Nanobody substitutions against FAD assembly factor SdhE

Target, FAD assembly factor SdhE from Alphaproteobacteria: MAGHMNRELLLKEVKYRASYRGTLELDNVCRSLLPHLESLDDAELAAIAELLQQGENHLMSWLVEGGDVPEEWQLQVGLVRHFFKNRDKAVA

Starting nanobody, numbered sequentially along the chain: QVQLQESGGGLVQAGGSLRLSCAASGSLFRYGIMGWYRQAPGKQRELVAAIDVAGTANYANSVKGRFTISRDNAANTVYLQMNSLKPEDTAVYYCNVRRYVGARGTRNYWGQGTQVTVSS

In silico complex, binder last:
Amino acid sequence: MAGHMNRELLLKEVKYRASYRGTLELDNVCRSLLPHLESLDDAELAAIAELLQQGENHLMSWLVEGGDVPEEWQLQVGLVRHFFKNRDKAVA
Amino acid sequence: QVQLQESGGGLVQAGGSLRLSCAASGSLFRYGIMGWYRQAPGKQRELVAAIDVAGTANYANSVKGRFTISRDNAANTVYLQMNSLKPEDTAVYYCNVRRYVGARGTRNYWGQGTQVTVSS
């Protein structure tokens, strides 16, 4: 699945997947991305889109429950955690 | 062209401390995982510590409790505080950045290395 048509469609996909998760905790974490999506470059945005396509149980483990993160997802998980940790700070 | 620059290496007695610094270009540092690796003569390069943009760190078992990695995102710099140094910590220490180059693509960037020698 190519998943990366153009930036506008990619942004819409990421906004949707970040906004509609199966638990409150995961939903809150993923929604922390929303204010920052326009500032991400295409590679960062595409990588986040790939992360958000992973199964709910994996995302819960990696983003909420502090489980071990596979090397291939460590960058994306770190970025999501960064935005969540700083969610109450002003966006410059 | 140098994209990562290590500093702070040197000769130190066992039990001593050193602080390594690595400055990166802003574009290279951006959201990447920063790390320190080391390579002793005749051995493979090994991970010492890594830290993501959120500040989450992980360490090799051999350095836990003695070494601390930190990053200053505003200064595009990563640090390694090395305490209680042992002769087996003697190695060349390399700064590393792993960052995105595509949807599933990553690339590792390496510094030139700085020598740490711990005398008994």

Every structure and binding outcome here comes from prediction, and none has been measured.

1. Think of D52S/G102Y as a large downgrade to predicted binding. In the starting binder, D52 in CDR2 rests against target G78, and G102 in CDR3 grazes target A43 and A47. The mutant cannot be placed reliably on the target. Either the lost charge or the added ring could be responsible, and the starting design stays.

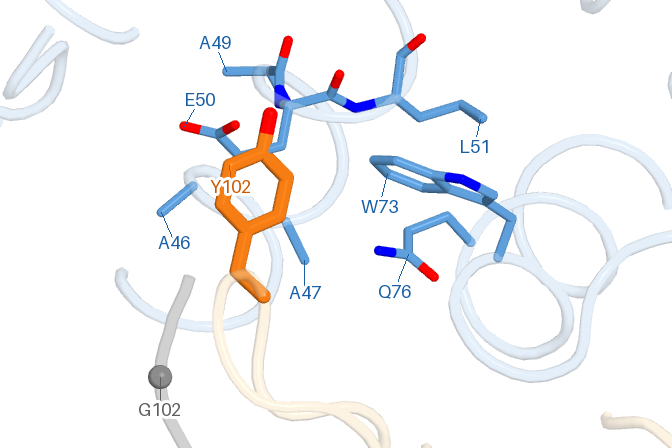
G102Y laid onto the earlier pose near target A46, A47, E50 and W73, with the old side chain gray, the new one orange and target residues blue. Dashes in these pictures mark polar contacts in a single prediction; the text counts only contacts that most of the models share.

2. Benchmarked against the best design so far, A54T ranks far lower for predicted binding. Binder A54 in CDR2 sits against target R81 and H82 and makes a backbone hydrogen bond to target K85. With threonine, no dependable binding mode emerges. This lone substitution suggests that the loop lies too close to the target helix to admit a branched side chain.

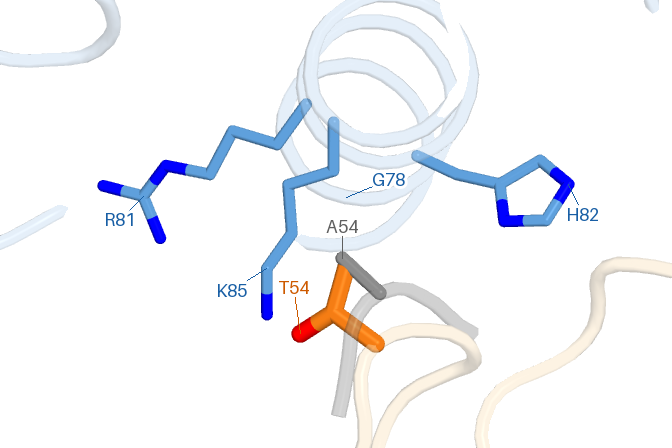
A54T beside target G78, R81, H82 and K85.

3. Computationally, the binder carrying R30L/R98K/G102I binds unfavorably compared with the best design so far. Binder R30 in CDR1 forms a salt bridge with target E44 and a hydrogen bond to the backbone of target S39, whereas leucine finds no lasting partner. Binder R98 in CDR3 pairs with target E71 and hydrogen-bonds to its backbone and to target Q74, whereas lysine only brushes target E71 and L75. The new I102 meets target D42 and A43, and binder Y100 trades target E44 and Q76 for A43. The lost arginine bonds are a plausible cause, since even lysine lacks arginine's broad hydrogen-bonding head.

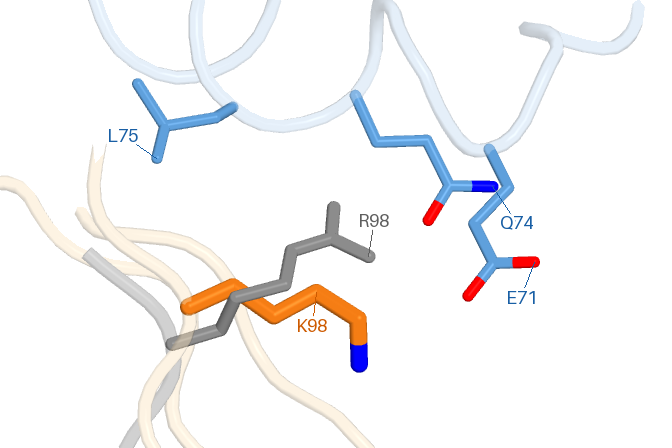
R98K beside target E71, Q74 and L75.

4. Where G102R/A103P is made, the binder's predicted affinity climbs. In CDR3, R102 lies against target D41, replacing glycine's faint contact with target A43 and A47. P103 skims target A43, where alanine rests on target A46. Binder R98 gains contact with target L75, and binder Y100 gains a hydrogen bond to target Q76 while leaving target E44. Arginine may suit this acidic surface and proline may stiffen the loop, but their effects cannot be separated. Both are carried forward.

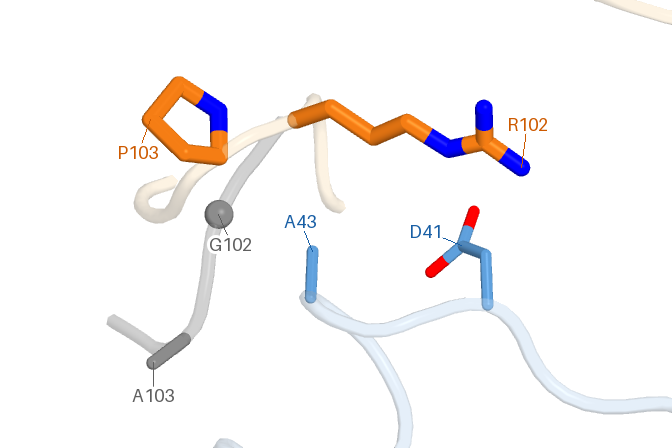
G102R/A103P near target D41 and A43, with the old binder laid onto the new pose.

5. Think of A54I/R102K as a severe downgrade to modelled binding. The mutant has no trustworthy pose to set against the contacts of binder A54 with target R81, H82 and K85, or of binder R102 with target D41. Lysine preserves the charge, while isoleucine branches as threonine does, so crowding at binder position 54 is the likelier explanation.

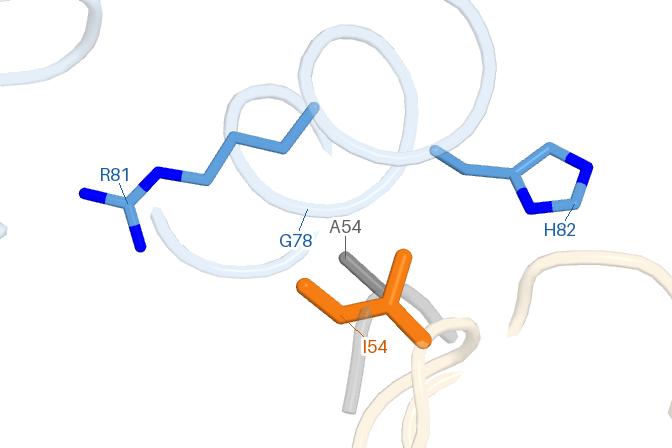
A54I beside target G78, R81 and H82.

6. Set against the best design so far, R30Y/V53I/P103M ranks much lower for computed binding. Beforehand, binder R30 bonds to target S39 and E44, V53 in CDR2 leans on target H82, and P103 lightly touches target A43. Afterward, the nanobody's placement is uncertain. Tyrosine cannot supply the salt bridge, isoleucine adds bulk and methionine frees the backbone, and any of these might matter.

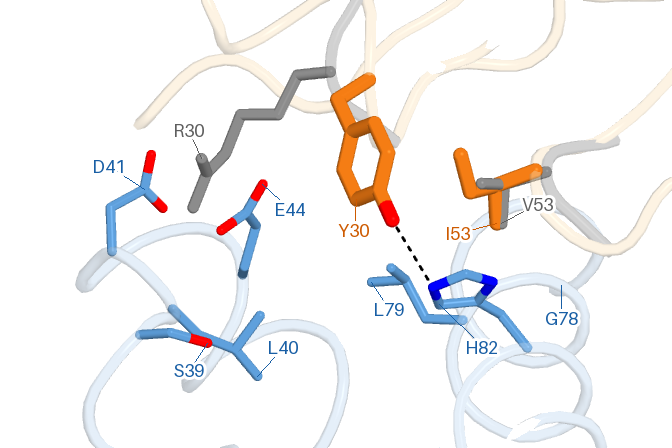
R30Y/V53I with target S39, E44, L79 and H82.

7. In the computation, the binder carrying A54V/R99K/Y100H binds far less favorably than the best design so far. Besides enlarging binder A54, the mutant alters CDR3 at R99, which skims target D41 and L75, and at Y100, which lies on target A47, L75 and Q76 and hydrogen-bonds to the last. No reliable complex results. Valine is shaped like threonine and might explain this alone, so little can be concluded about the CDR3 substitutions.

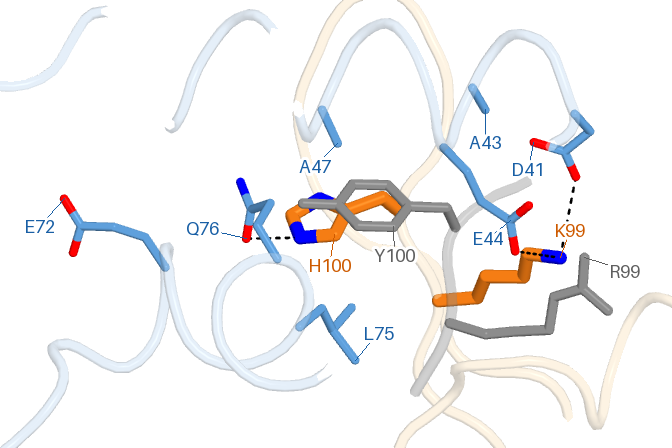
R99K/Y100H with target D41, A47, L75 and Q76.

8. Where Y31L/A54F/Y100H is made, expected affinity falls steeply. Binder Y31 in CDR1 covers a largely hydrophobic patch formed by target L40, E44, L79 and F83. The mutant shrinks this side chain and binder Y100, puts a ring beside target R81 and H82, and has no convincing pose. Crowding at binder position 54 again fits, although the other substitutions may contribute.

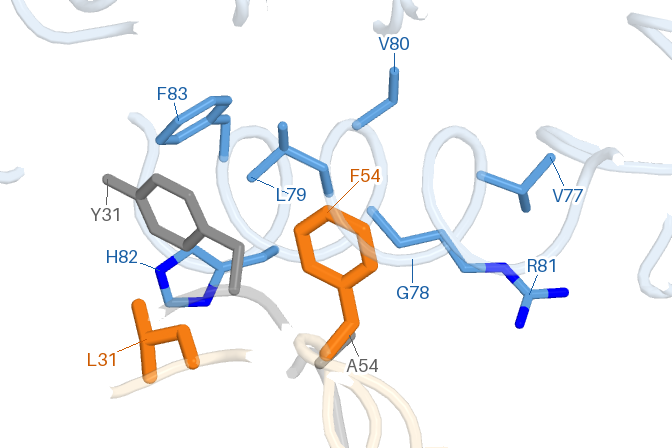
Y31L/A54F laid onto the earlier pose near target L79, R81, H82 and F83.

9. Think of D52Y/Y100W as a major downgrade to computed binding. Larger aromatic side chains replace binder D52, next to target G78, and binder Y100, next to target A47, L75 and Q76. The prediction settles on no clear arrangement. Excess bulk at either site is a possible reason, as is the loss of the aspartate.

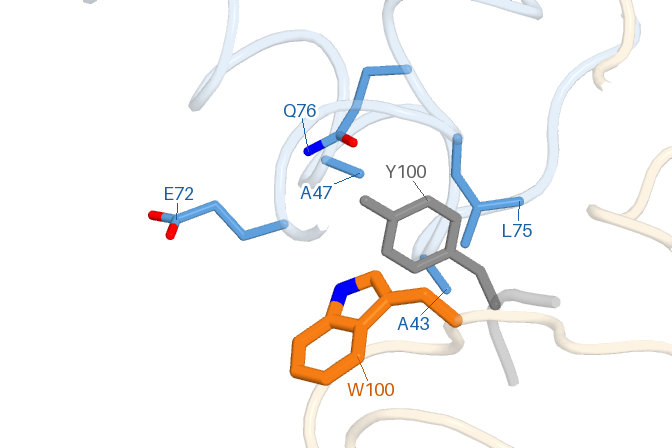
Y100W laid onto the earlier pose near target A47, L75 and Q76.

10. Benchmarked against the best design so far, Y31Q/G32F ranks lower for predicted binding. Binder Q31 hydrogen-bonds to target D41 and E44 but gives up tyrosine's contacts with target L40, L79 and F83. Its CDR1 neighbor F32, like the glycine it replaces, only grazes target L75. Binder R30 reaches target L79, while target R81 gains a salt bridge from binder D52 and contact with binder T56. Binder Y100 loses its hydrogen bond to target Q76. These mixed gains and losses do not clearly explain the decline.

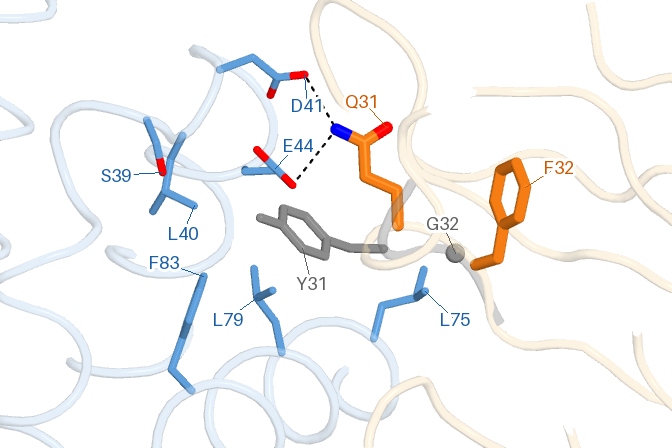
Y31Q/G32F with target D41, E44, L75 and L79.

11. Computationally, the binder carrying Y100L binds favorably compared with the best design so far. Leucine keeps tyrosine's contacts with target A47 and L75, adds target E44, and gives up target Q76, hydrogen bond included. Binder R104 also recovers the salt bridge to target E50 seen in the starting design. A compact aliphatic side chain appears to fit between these helices better than the ring, perhaps letting the rest of CDR3 settle. Y100L is carried forward with G102R/A103P.

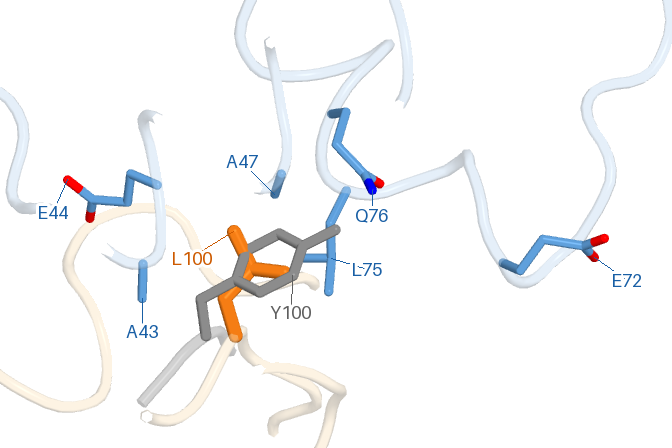
Y100L among target E44, A47, L75 and Q76.

12. Where Y31L/A54H is made, modelled affinity drops sharply. In the best design so far, binder Y31 rests on target L40, E44 and L79, and binder A54 still meets target R81, H82 and K85. The mutant cannot be positioned with confidence. Histidine is another enlargement of alanine, consistent with a tight site, and the effect of Y31L itself remains unresolved.

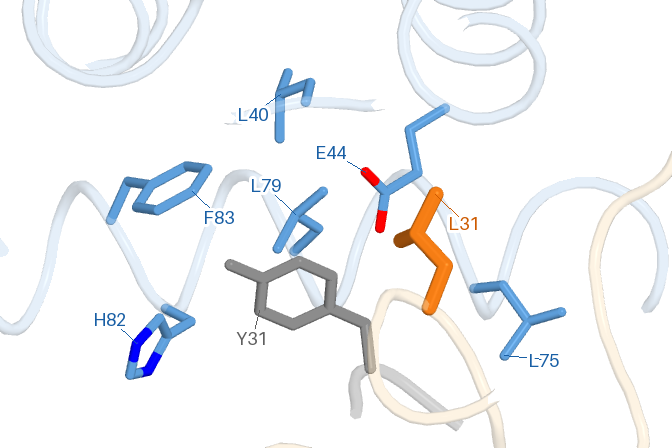
Y31L near target L40, E44, L79 and F83.

13. Think of G32M/P103L as a large downgrade to expected binding. Binder M32 makes only the marginal contact with target L75 that glycine does, and L103 loses proline's light touch on target A43 without finding a steady replacement. The salt bridge between binder R30 and target E44 also disappears. The larger side chains add no packing and may disturb loop shapes that glycine and proline support.

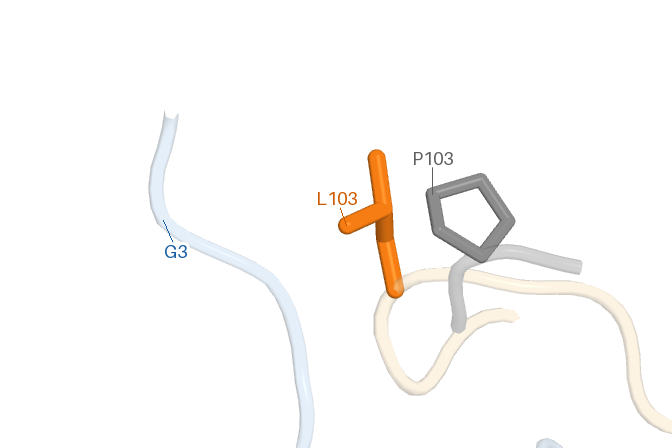
P103L with target G3.

14. Compared with the best design so far, D52Q/P103A ranks far lower for modelled binding. Binder Q52 loses aspartate's slight contact with target G78, and A103 returns to target A46. Binder Y31 gains target H82 and F83, and binder R99 forms a salt bridge with target D41. The contacts do not account for so large a fall.

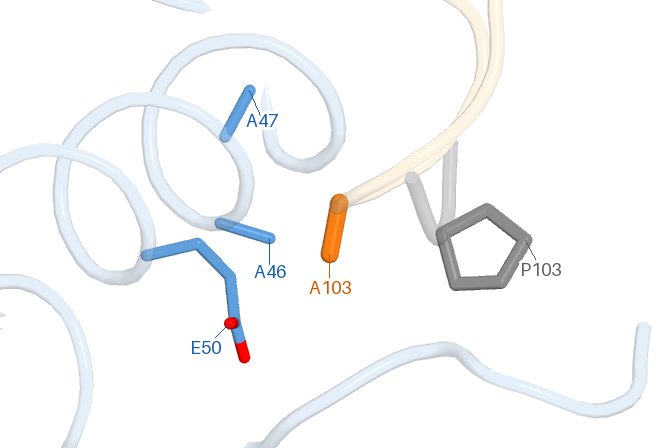
P103A near target A46, A47 and E50, with the old binder laid onto the new pose.

15. In the prediction, the binder carrying D52L binds much less favorably than the best design so far. The nanobody adopts a different pose, with L52 against target E44 and L79, whereas aspartate just brushes target G78. This lone substitution shows that a residue with little direct contact can matter. Aspartate may support the shape of CDR2 or complement nearby target R81, and either would fit the mutants carrying serine, tyrosine and glutamine here.

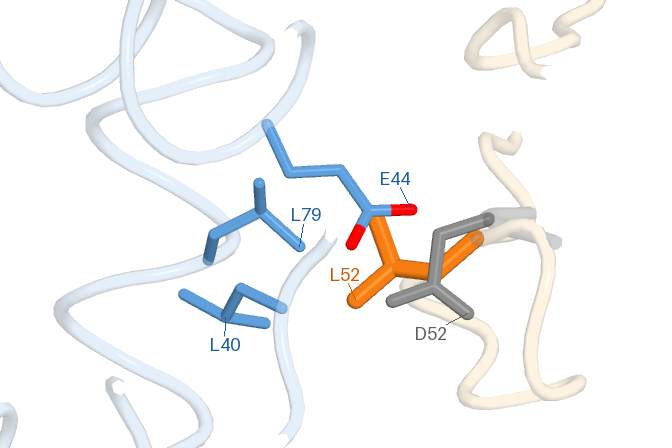
D52L near target L40, E44 and L79, with the old binder laid onto the new pose.

16. Where L28T/Y31A/R102G is made, predicted affinity rises. Binder position 28 in CDR1 has no stable target contact before or after. A31 gives up tyrosine's contacts with target L40, E44 and L79, and G102 skims target A43 and A47, where arginine by now only grazes A43. Binder R30 and V53 gain contact with target L79, and binder L100 with target Q76. Binder R30 loses its hydrogen bond to target S39, and binder I33 and R98 let go of target Q74. Removing bulk may let neighboring residues close in on the helix, though no single substitution can take the credit. All three are kept.

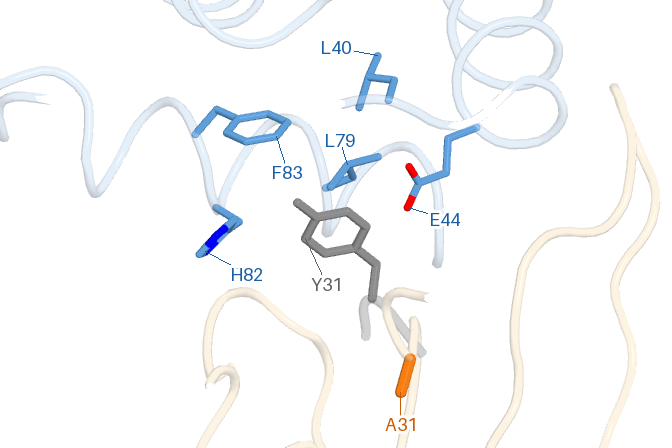
Y31A near target L40, E44, L79, H82 and F83.

The best design overall is mutant 16, which differs from the start by L28T/Y31A/Y100L/A103P. It ranks far above the start for predicted binding, and its modelled interface is confident.

Final nanobody: QVQLQESGGGLVQAGGSLRLSCAASGSTFRAGIMGWYRQAPGKQRELVAAIDVAGTANYANSVKGRFTISRDNAANTVYLQMNSLKPEDTAVYYCNVRRLVGPRGTRNYWGQGTQVTVSS

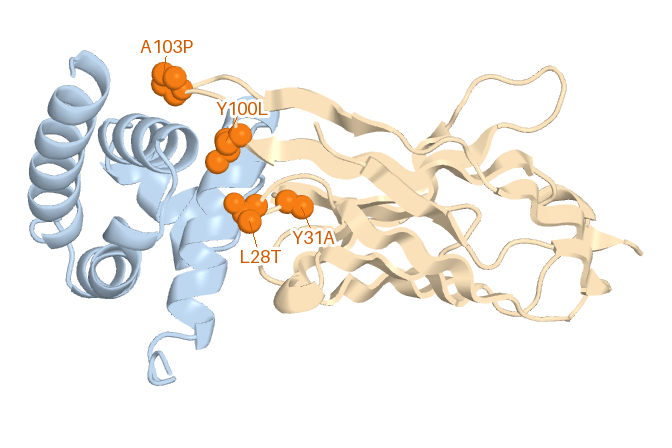
The whole final complex, with the target pale blue, the binder pale orange and the side chains of L28T/Y31A/Y100L/A103P as orange spheres.

The predictions favor a binder that lays modest aliphatic side chains on the target's helices. Binder I33 meets target L75, V53 meets target L79 and H82, and L100 spans target E44, A47, L75 and Q76. Leucine in place of tyrosine at position 100 is the only gain traced to a single substitution. Around this center, binder arginines pair with target glutamates: R30 with E44, R98 with E71, and R104 with E50 and E72, while also resting on target W73. Mutants that replace R30 or R98 fare worse, though always in company with other substitutions.

In CDR2, the predictions favor alanine at binder position 54, close against target R81, H82 and K85, and aspartate at 52 despite its sparse contacts. With less certainty, since the evidence comes from combined substitutions, they favor alanine at binder position 31, glycine at 32 and proline at 103, which ends up against target A46. Binder position 102 does not need arginine. The clearest things to avoid for predicted binding are enlarging binder A54 and replacing binder D52, followed by adding bulk at binder G32 and removing the arginines that face the target's glutamates.